Biochemist: The target is a bacterial AraC-like ligand binding domain-containing protein: MNKIDFKTFEREALASGHDEALERRWEPNSQQGTHSHPFDAEAVVVQGEMWLTCKGTTRHLLPGDTFTLERGELHEERYGPVGATYWVARRNAVKREQGASTPDEKSVL

The starting antibody Fv, numbered sequentially along each chain, is: VH: QVQLQESGPGLVKPSQTLSLTCSFSGFSSNSFFTGVGWIRQPSGKGLEWLAHISWGDFTAYNPSLKSRLTISKDTSKNQVSLKITSVTAADTAVYFCAHIRTGDSRLHYWGQGTLVTVSS VL: DIQMTQSTSSLSASVGDRVTITCRASQSIGNYLNWYQQKPGKAVKLLIYYASKLESGVPSRFSGSGSGTDYTLTISSLQQEDFATYFCQQGLTRYFTFGQGTKLEIK

Folding the sequences together gives this model.
Amino acid sequence: MNKIDFKTFEREALASGHDEALERRWEPNSQQGTHSHPFDAEAVVVQGEMWLTCKGTTRHLLPGDTFTLERGELHEERYGPVGATYWVARRNAVKREQGASTPDEKSVL
Amino acid sequence: QVQLQESGPGLVKPSQTLSLTCSFSGFSSNSFFTGVGWIRQPSGKGLEWLAHISWGDFTAYNPSLKSRLTISKDTSKNQVSLKITSVTAADTAVYFCAHIRTGDSRLHYWGQGTLVTVSS
Amino acid sequence: DIQMTQSTSSLSASVGDRVTITCRASQSIGNYLNWYQQKPGKAVKLLIYYASKLESGVPSRFSGSGSGTDYTLTISSLQQEDFATYFCQQGLTRYFTFGQGTKLEIK
């Protein structure tokens, strides 16, 4: 049977054409104000809970829930009282072009 | 190539339990961003989502039917099953299973459907 | 519970017409809106997902638009094979709901 772990998630993400996969851990009650990324993102929540606001609509996301963000899509995030962890697969259209120079996504922002 | 096919009893008597099986190929029900769901359609009426089960065995049930529904999967057999207890004539419908892409919740590929009639 | 309303249950049009089918959500659904085509005797077919994205293999005469609570499926030049019932579905929450359907009849 397939394991439910990050290593398996990363392998499947890369096999499906994503450029990278990351585990993101967020502290209790943390928030990320409105921002966007130069990459497409597809993610699964694996622990805790979060609220994702995009296009004026907020989704409450629990373990097992997924979300997708297109490059340039404005969004903001709030994390629950125990924080949250999600696994994210990213695709960077600019990175796929030879010689194109863009700032890396602000994973530390 | 993704394919799904429903199987069921055809005819069920009132008060009995309706059991349905979705057999599929071309994907794993444990793949991330993947789910399998059940939808029904009474004759001449609209579509009603019933339940789905995703990677990691996360389930969701239609709140109006939740007490009567059980969804499960057997990944080794590429099968997802739905049970509906205490059926009545209102449960007569064509039952579909579908592959779900969970990020945008699209019902990507559907089976042909199987008719179930609840009649004494 | 998010209710999806297709105010038109049946629509008649001629081959070559531009046809629009509308769908309204009881609350904003952030483009988590999918469109399906159902023909008798055939599997239901996904046409449009995430409000405006065309599913692979679907003819380019189909398009989706809208935002917030109001969404539209457009067929730019109706073909005889487009006789079908069309459903919208919200996927914002894990509790999916469908519109009642719009039956498209070709005159």

Structural biologist: All the structures and binding effects we discuss are computed; none is measured.

Biochemist: Heavy-chain N30 grazes target N2, while light-chain L92 rests against target T57 and R59. Which binds more tightly, heavy-chain N30S + light-chain L92F or the start?

Structural biologist: Neither, by prediction, so the start remains the incumbent. S30 only brushes target E12, and F92 keeps leucine's contacts, including a backbone hydrogen bond to R59.

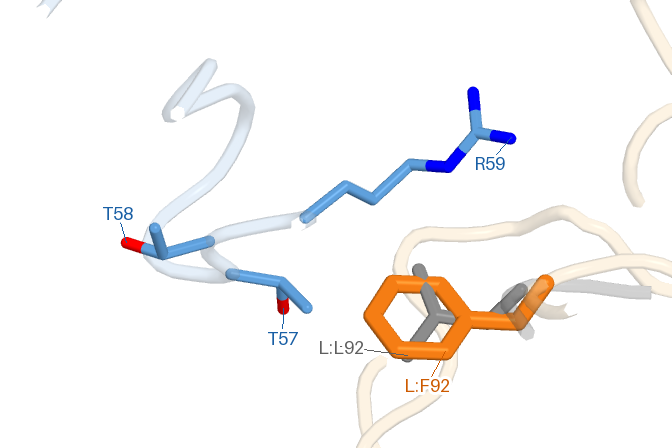
Light-chain L92F beside target T57 and R59, with the old side chain gray, the new one orange and target residues blue. Each close-up shows one of several predicted models, with close polar atoms joined by dashes; only those that persist from model to model count as bonds in the text.

Biochemist: Heavy-chain T102 hydrogen-bonds to target T66 through both backbone and side chain. Does binding survive T102M intact?

Structural biologist: Yes, predicted binding is about level, and the incumbent stays. Methionine keeps the backbone bond and leans on T66, perhaps offsetting the lost hydroxyl.

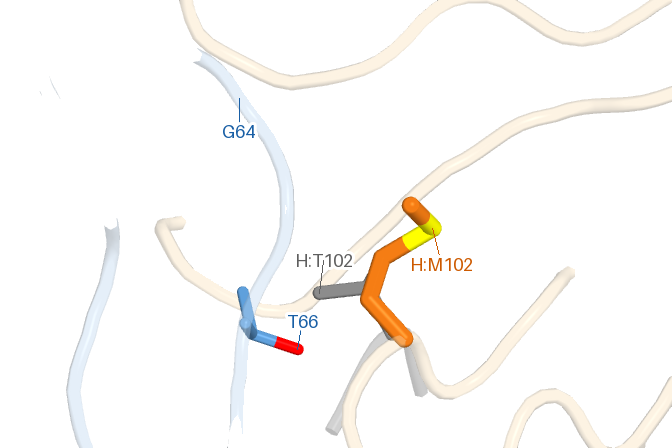
Heavy-chain T102M near target G64 and T66.

Biochemist: Next door in CDR-H3, heavy-chain G103 makes a backbone hydrogen bond to target T66. Would G103T hold on more firmly?

Structural biologist: Yes, more firmly in the model, and this mutant becomes the incumbent. Threonine keeps that bond, lies against target T66, F67 and T68, and hydrogen-bonds to T68. It probably fills space glycine leaves empty.

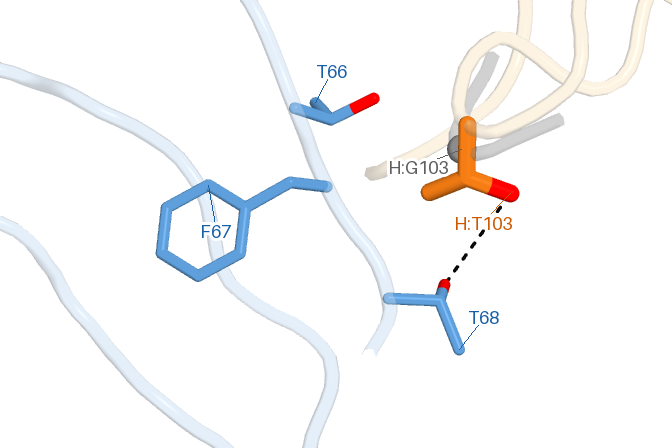
Heavy-chain G103T with target T66, F67 and T68.

Biochemist: Heavy-chain S31 hardly reaches target E12. Is S31K a good or bad idea for binding?

Structural biologist: Neither, really; predicted binding holds steady, so serine stays. Lysine forms a salt bridge with E12, but heavy-chain contacts with target V44 and G64 are lost, possibly cancelling the benefit.

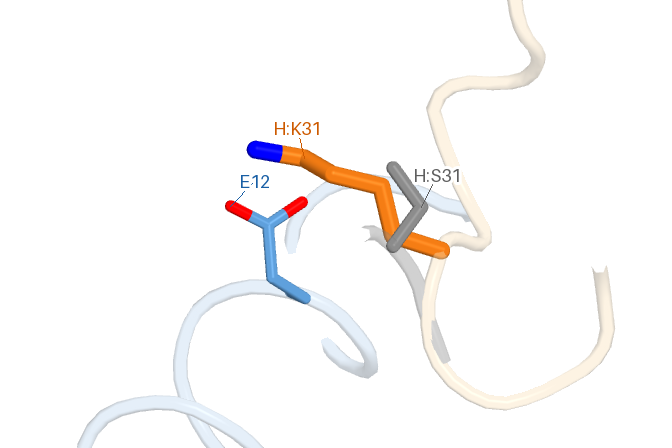
Heavy-chain S31K beside target E12.

Biochemist: At that same serine, how does heavy-chain S31N compare with the incumbent?

Structural biologist: They look equivalent in the predictions. Asparagine has no lasting target contact, suggesting this position contributes little.

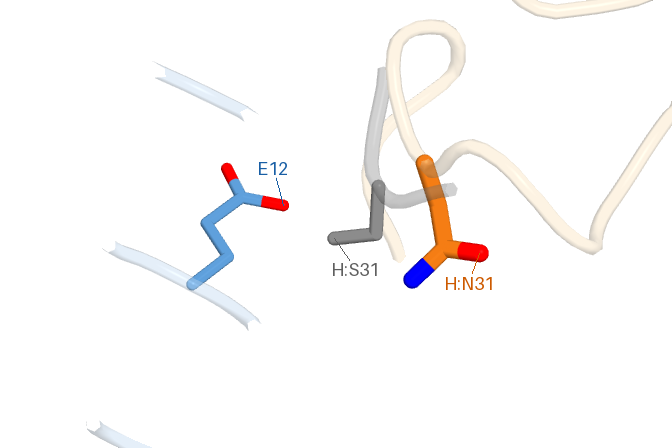
Heavy-chain S31N beside target E12.

Biochemist: Light-chain Y32 lies against target R59 and hydrogen-bonds to it. Does binding survive Y32F?

Structural biologist: Yes, and it is predicted to improve, giving a new incumbent. The ring still meets R59, and light-chain R94 gains contact with target L62. The hydroxyl seems dispensable, though the contacts don't clearly explain the gain.

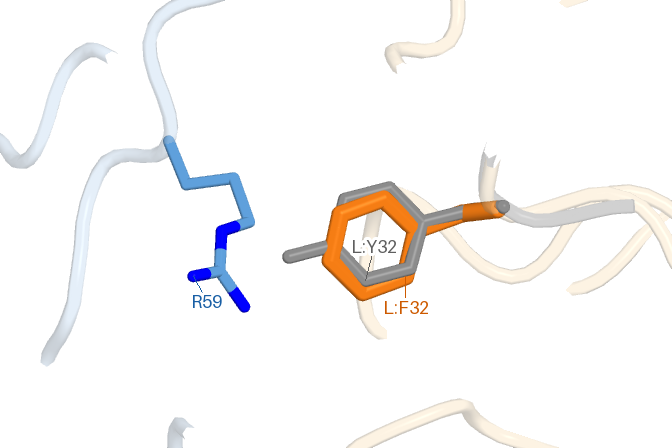
Light-chain Y32F beside target R59.

Biochemist: Heavy-chain F32 nestles among target I4, T8, F9, E12, V44 and W87, and heavy-chain R101 salt-bridges to target E42. Would F32T + R101D grip more firmly?

Structural biologist: No, less firmly, by prediction. Threonine touches F9 and hydrogen-bonds to E12 but abandons the rest, and aspartate makes no stable contact. Lost hydrophobic packing or an acid near E42 could each be responsible.

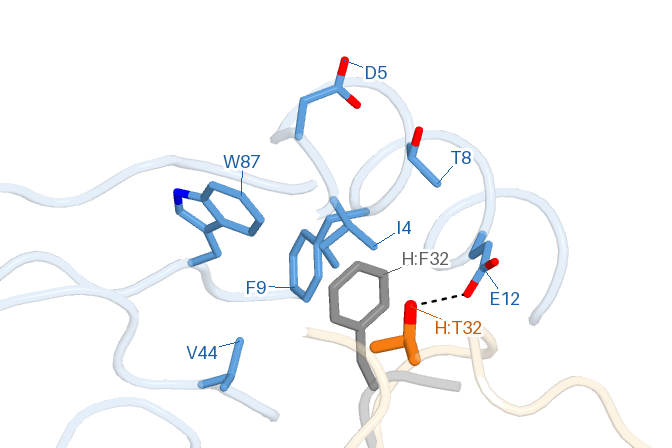
Heavy-chain F32T among target residues including I4, F9, E12 and W87.

Biochemist: Light-chain R94 touches target L62 and forms a salt bridge with target D65. R94N: good idea or bad?

Structural biologist: Bad; computed binding drops. Asparagine only skims D65, probably lacking both the reach and the charge to replace arginine.

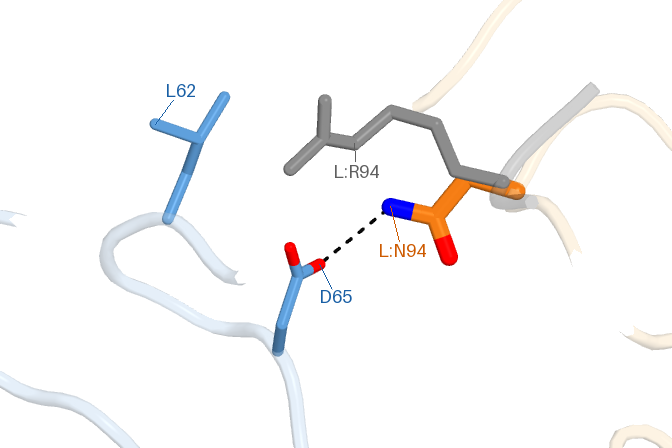
Light-chain R94N near target L62 and D65.

Biochemist: Light-chain K53 salt-bridges to target E70. Which binds more tightly, K53Y or the incumbent?

Structural biologist: Neither has a predicted edge. Tyrosine scarcely meets E70, so this bridge appears expendable, perhaps because water competes for both charges.

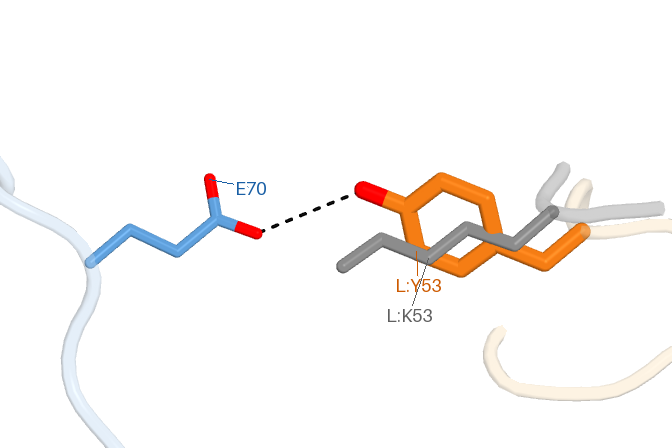
Light-chain K53Y beside target E70.

Biochemist: Light-chain L92 still sits against target T57 and R59. Does binding survive L92F on its own?

Structural biologist: Yes, intact in the model. Phenylalanine touches the same pair and its bulk apparently adds nothing, so leucine stays.

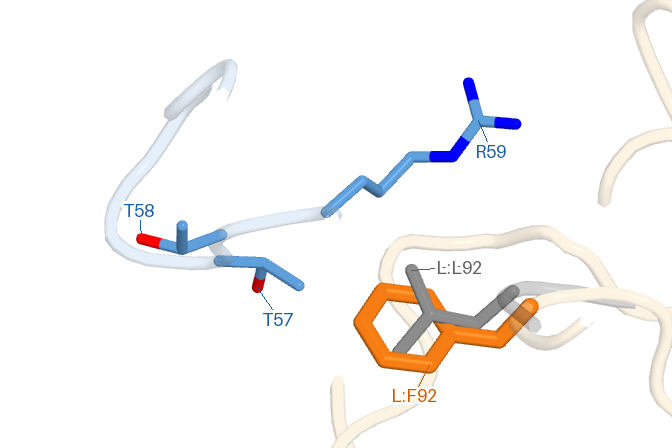
Light-chain L92F with target T57, T58 and R59.

Biochemist: Heavy-chain N30 brushes target M1, N2 and I4. Would heavy-chain N30V + light-chain L92E, replacing that same leucine, hold more firmly?

Structural biologist: No, the modelled hold is weaker. Valine just reaches target E12, while glutamate loses target T57 and touches R59 without a salt bridge. A charge may suit that spot poorly, but neither mutation is isolated.

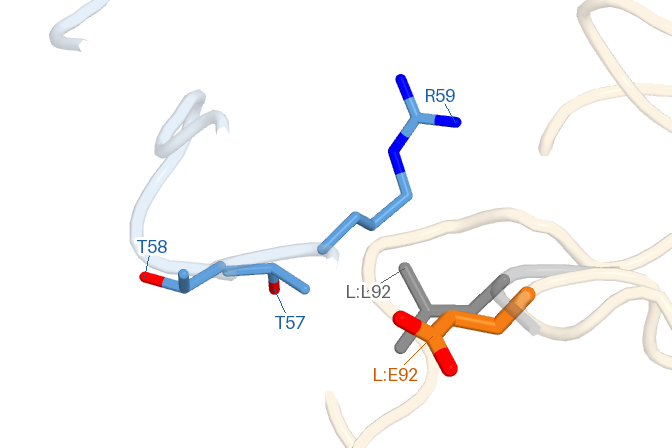
Light-chain L92E with target T57, T58 and R59.

Biochemist: Back to heavy-chain T102 and its hydrogen bonds to target T66. Is T102N good or bad?

Structural biologist: Bad; predicted affinity falls. Like the tolerated methionine, asparagine keeps the backbone bond and rests on T66, so the lost side-chain bond alone can't explain it. Perhaps burying an unpaired amide costs more.

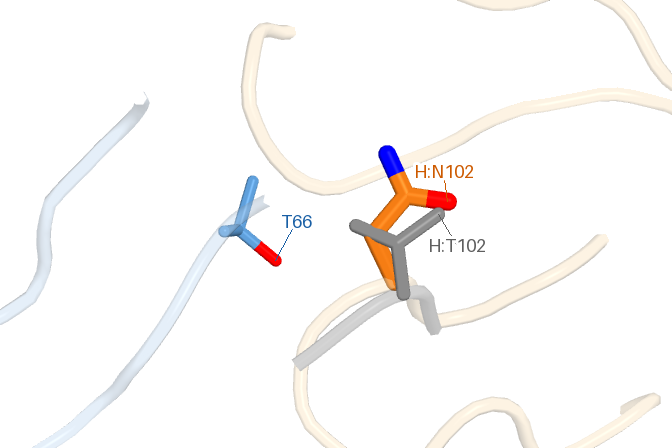
Heavy-chain T102N beside target T66.

Biochemist: Given heavy-chain N30's faint contact with the target's N-terminus, how does N30S alone compare with the incumbent?

Structural biologist: They are predicted to bind alike. Serine grazes target N2, apparently swapping one marginal contact for another.

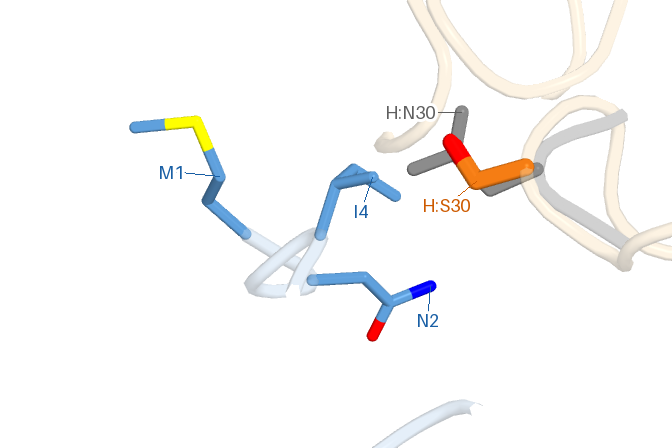
Heavy-chain N30S near target M1, N2 and I4.

Biochemist: Heavy-chain G35 and D104 have no consistent target contact. Does binding survive G35A + D104T?

Structural biologist: Yes, and the prediction improves, making this the incumbent. Neither new residue engages the target, but heavy-chain S31 and F32 gain hydrogen bonds to target E12, and heavy-chain T103 meets target E42, while heavy-chain W55 loses its bond to target G64. The loops may settle differently, through either mutation or both.

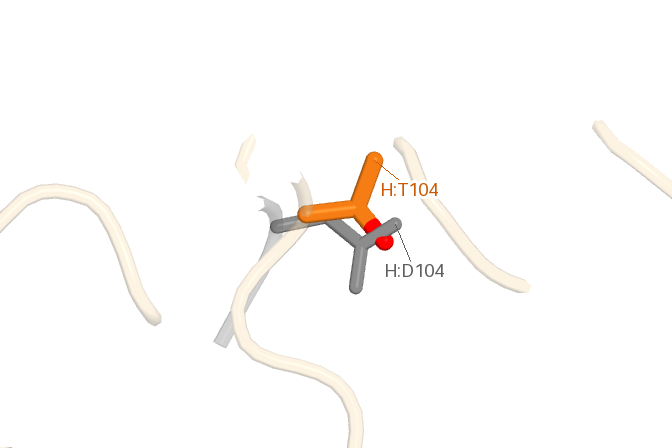
Heavy-chain D104T, with no target residue close enough to draw.

Biochemist: Heavy-chain F33 covers target F9, E42, A43 and T66. Would F33L hold more firmly?

Structural biologist: No, less firmly in the model. Leucine loses F9 and A43, the binder shifts, and heavy-chain F32 leaves target I4, T8 and W87. The F33 ring probably helps seat its neighbor.

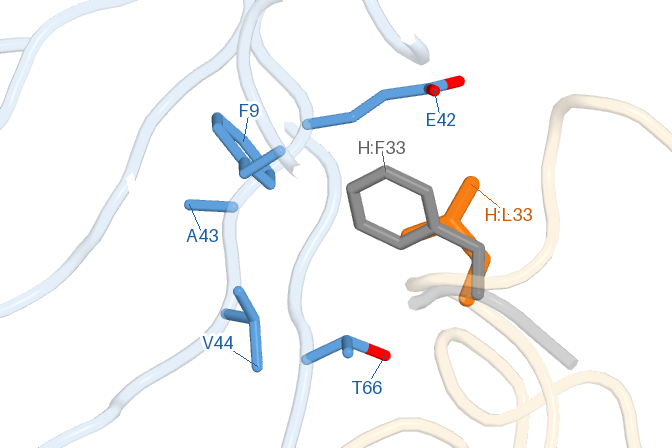
Heavy-chain F33L among target F9, E42, A43, V44 and T66.

Biochemist: Heavy-chain F32 contacts target I4, T8, F9, E12 and W87, and light-chain F32 lies on target R59. Heavy-chain F32K + light-chain F32D: good or bad?

Structural biologist: Bad; predicted binding drops sharply. The binder moves, and lysine leaves the hydrophobic patch for target E12, A13 and S16, while aspartate salt-bridges to R59. The polar contacts seemingly cannot replace the rings, though I can't divide the blame.

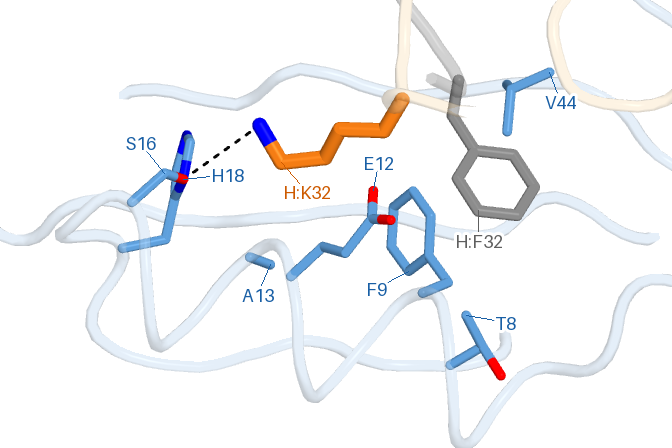
Heavy-chain F32K with target residues including F9, E12, A13 and S16.

Biochemist: Heavy-chain F58 rests on target P63 and G64. Which binds more tightly, F58R or the incumbent?

Structural biologist: Neither, as computed. Arginine runs along target L62, G64 and D65, salt-bridging to D65, but heavy-chain F32 and W55 lose target I4. That may be an even trade.

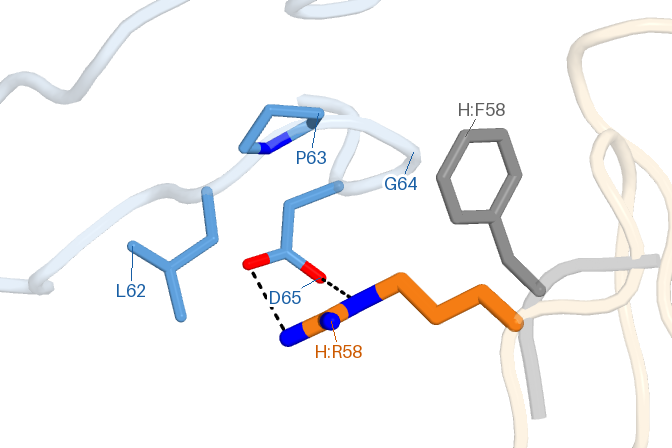
Heavy-chain F58R with target L62, P63, G64 and D65.

Biochemist: Take that F58 again, along with light-chain L92, which touches target R59 and bonds to it through the backbone. Does binding survive heavy-chain F58M + light-chain L92Y?

Structural biologist: No, it is predicted to weaken. Methionine only skims target P63 and G64. Tyrosine touches target T57 and R59 and bonds to the T58 backbone, but the R59 bond goes. Either loss could matter.

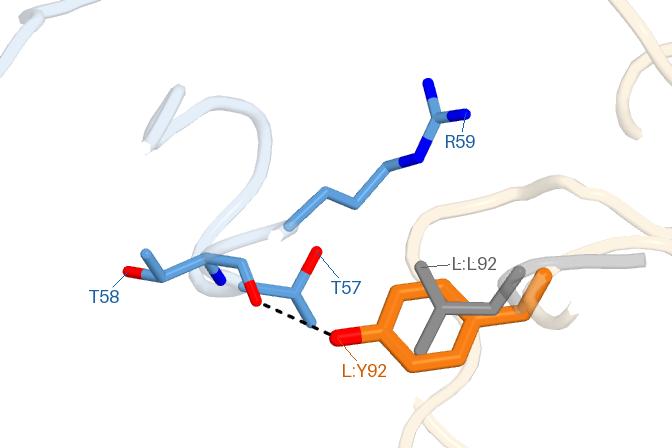
Light-chain L92Y with target T57, T58 and R59.

Biochemist: Which design comes out best overall?

Structural biologist: The one carrying heavy-chain G35A + G103T + D104T and light-chain Y32F. Its interface is modelled with confidence, and it is predicted to bind far better than the start: VH: QVQLQESGPGLVKPSQTLSLTCSFSGFSSNSFFTAVGWIRQPSGKGLEWLAHISWGDFTAYNPSLKSRLTISKDTSKNQVSLKITSVTAADTAVYFCAHIRTTTSRLHYWGQGTLVTVSS VL: DIQMTQSTSSLSASVGDRVTITCRASQSIGNFLNWYQQKPGKAVKLLIYYASKLESGVPSRFSGSGSGTDYTLTISSLQQEDFATYFCQQGLTRYFTFGQGTKLEIK

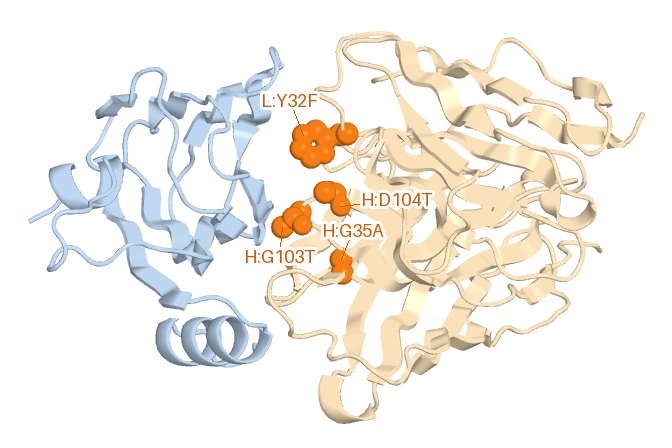
The final complex, target pale blue and binder pale orange, with side chains that differ from the start as orange spheres.

Biochemist: So what does this target want from a binder?

Structural biologist: The predictions favor aromatic rings at heavy-chain 32 and 33 over the hydrophobic patch around target F9, with heavy-chain W55 alongside. They favor backbone hydrogen bonds from CDR-H3 to target T66, with threonine or methionine at heavy-chain 102 and threonine at 103 reaching target T68. Heavy-chain A35 and T104 are favored as a pair, apparently indirectly. Light-chain 32 does better with phenylalanine than tyrosine against target R59, and light-chain 94 with arginine than asparagine opposite target D65.

Heavy-chain 30 and 31 and light-chain 53 allow some variation, heavy-chain 58 accepts phenylalanine or arginine, and light-chain 92 leucine or phenylalanine. The predictions argue against replacing the CDR-H1 rings with smaller or charged side chains, against asparagine at heavy-chain 102 and, less certainly, against reversing the charge of heavy-chain R101 opposite target E42. Avoid giving up packing for a new salt bridge, since no mutant making that trade is predicted to bind better.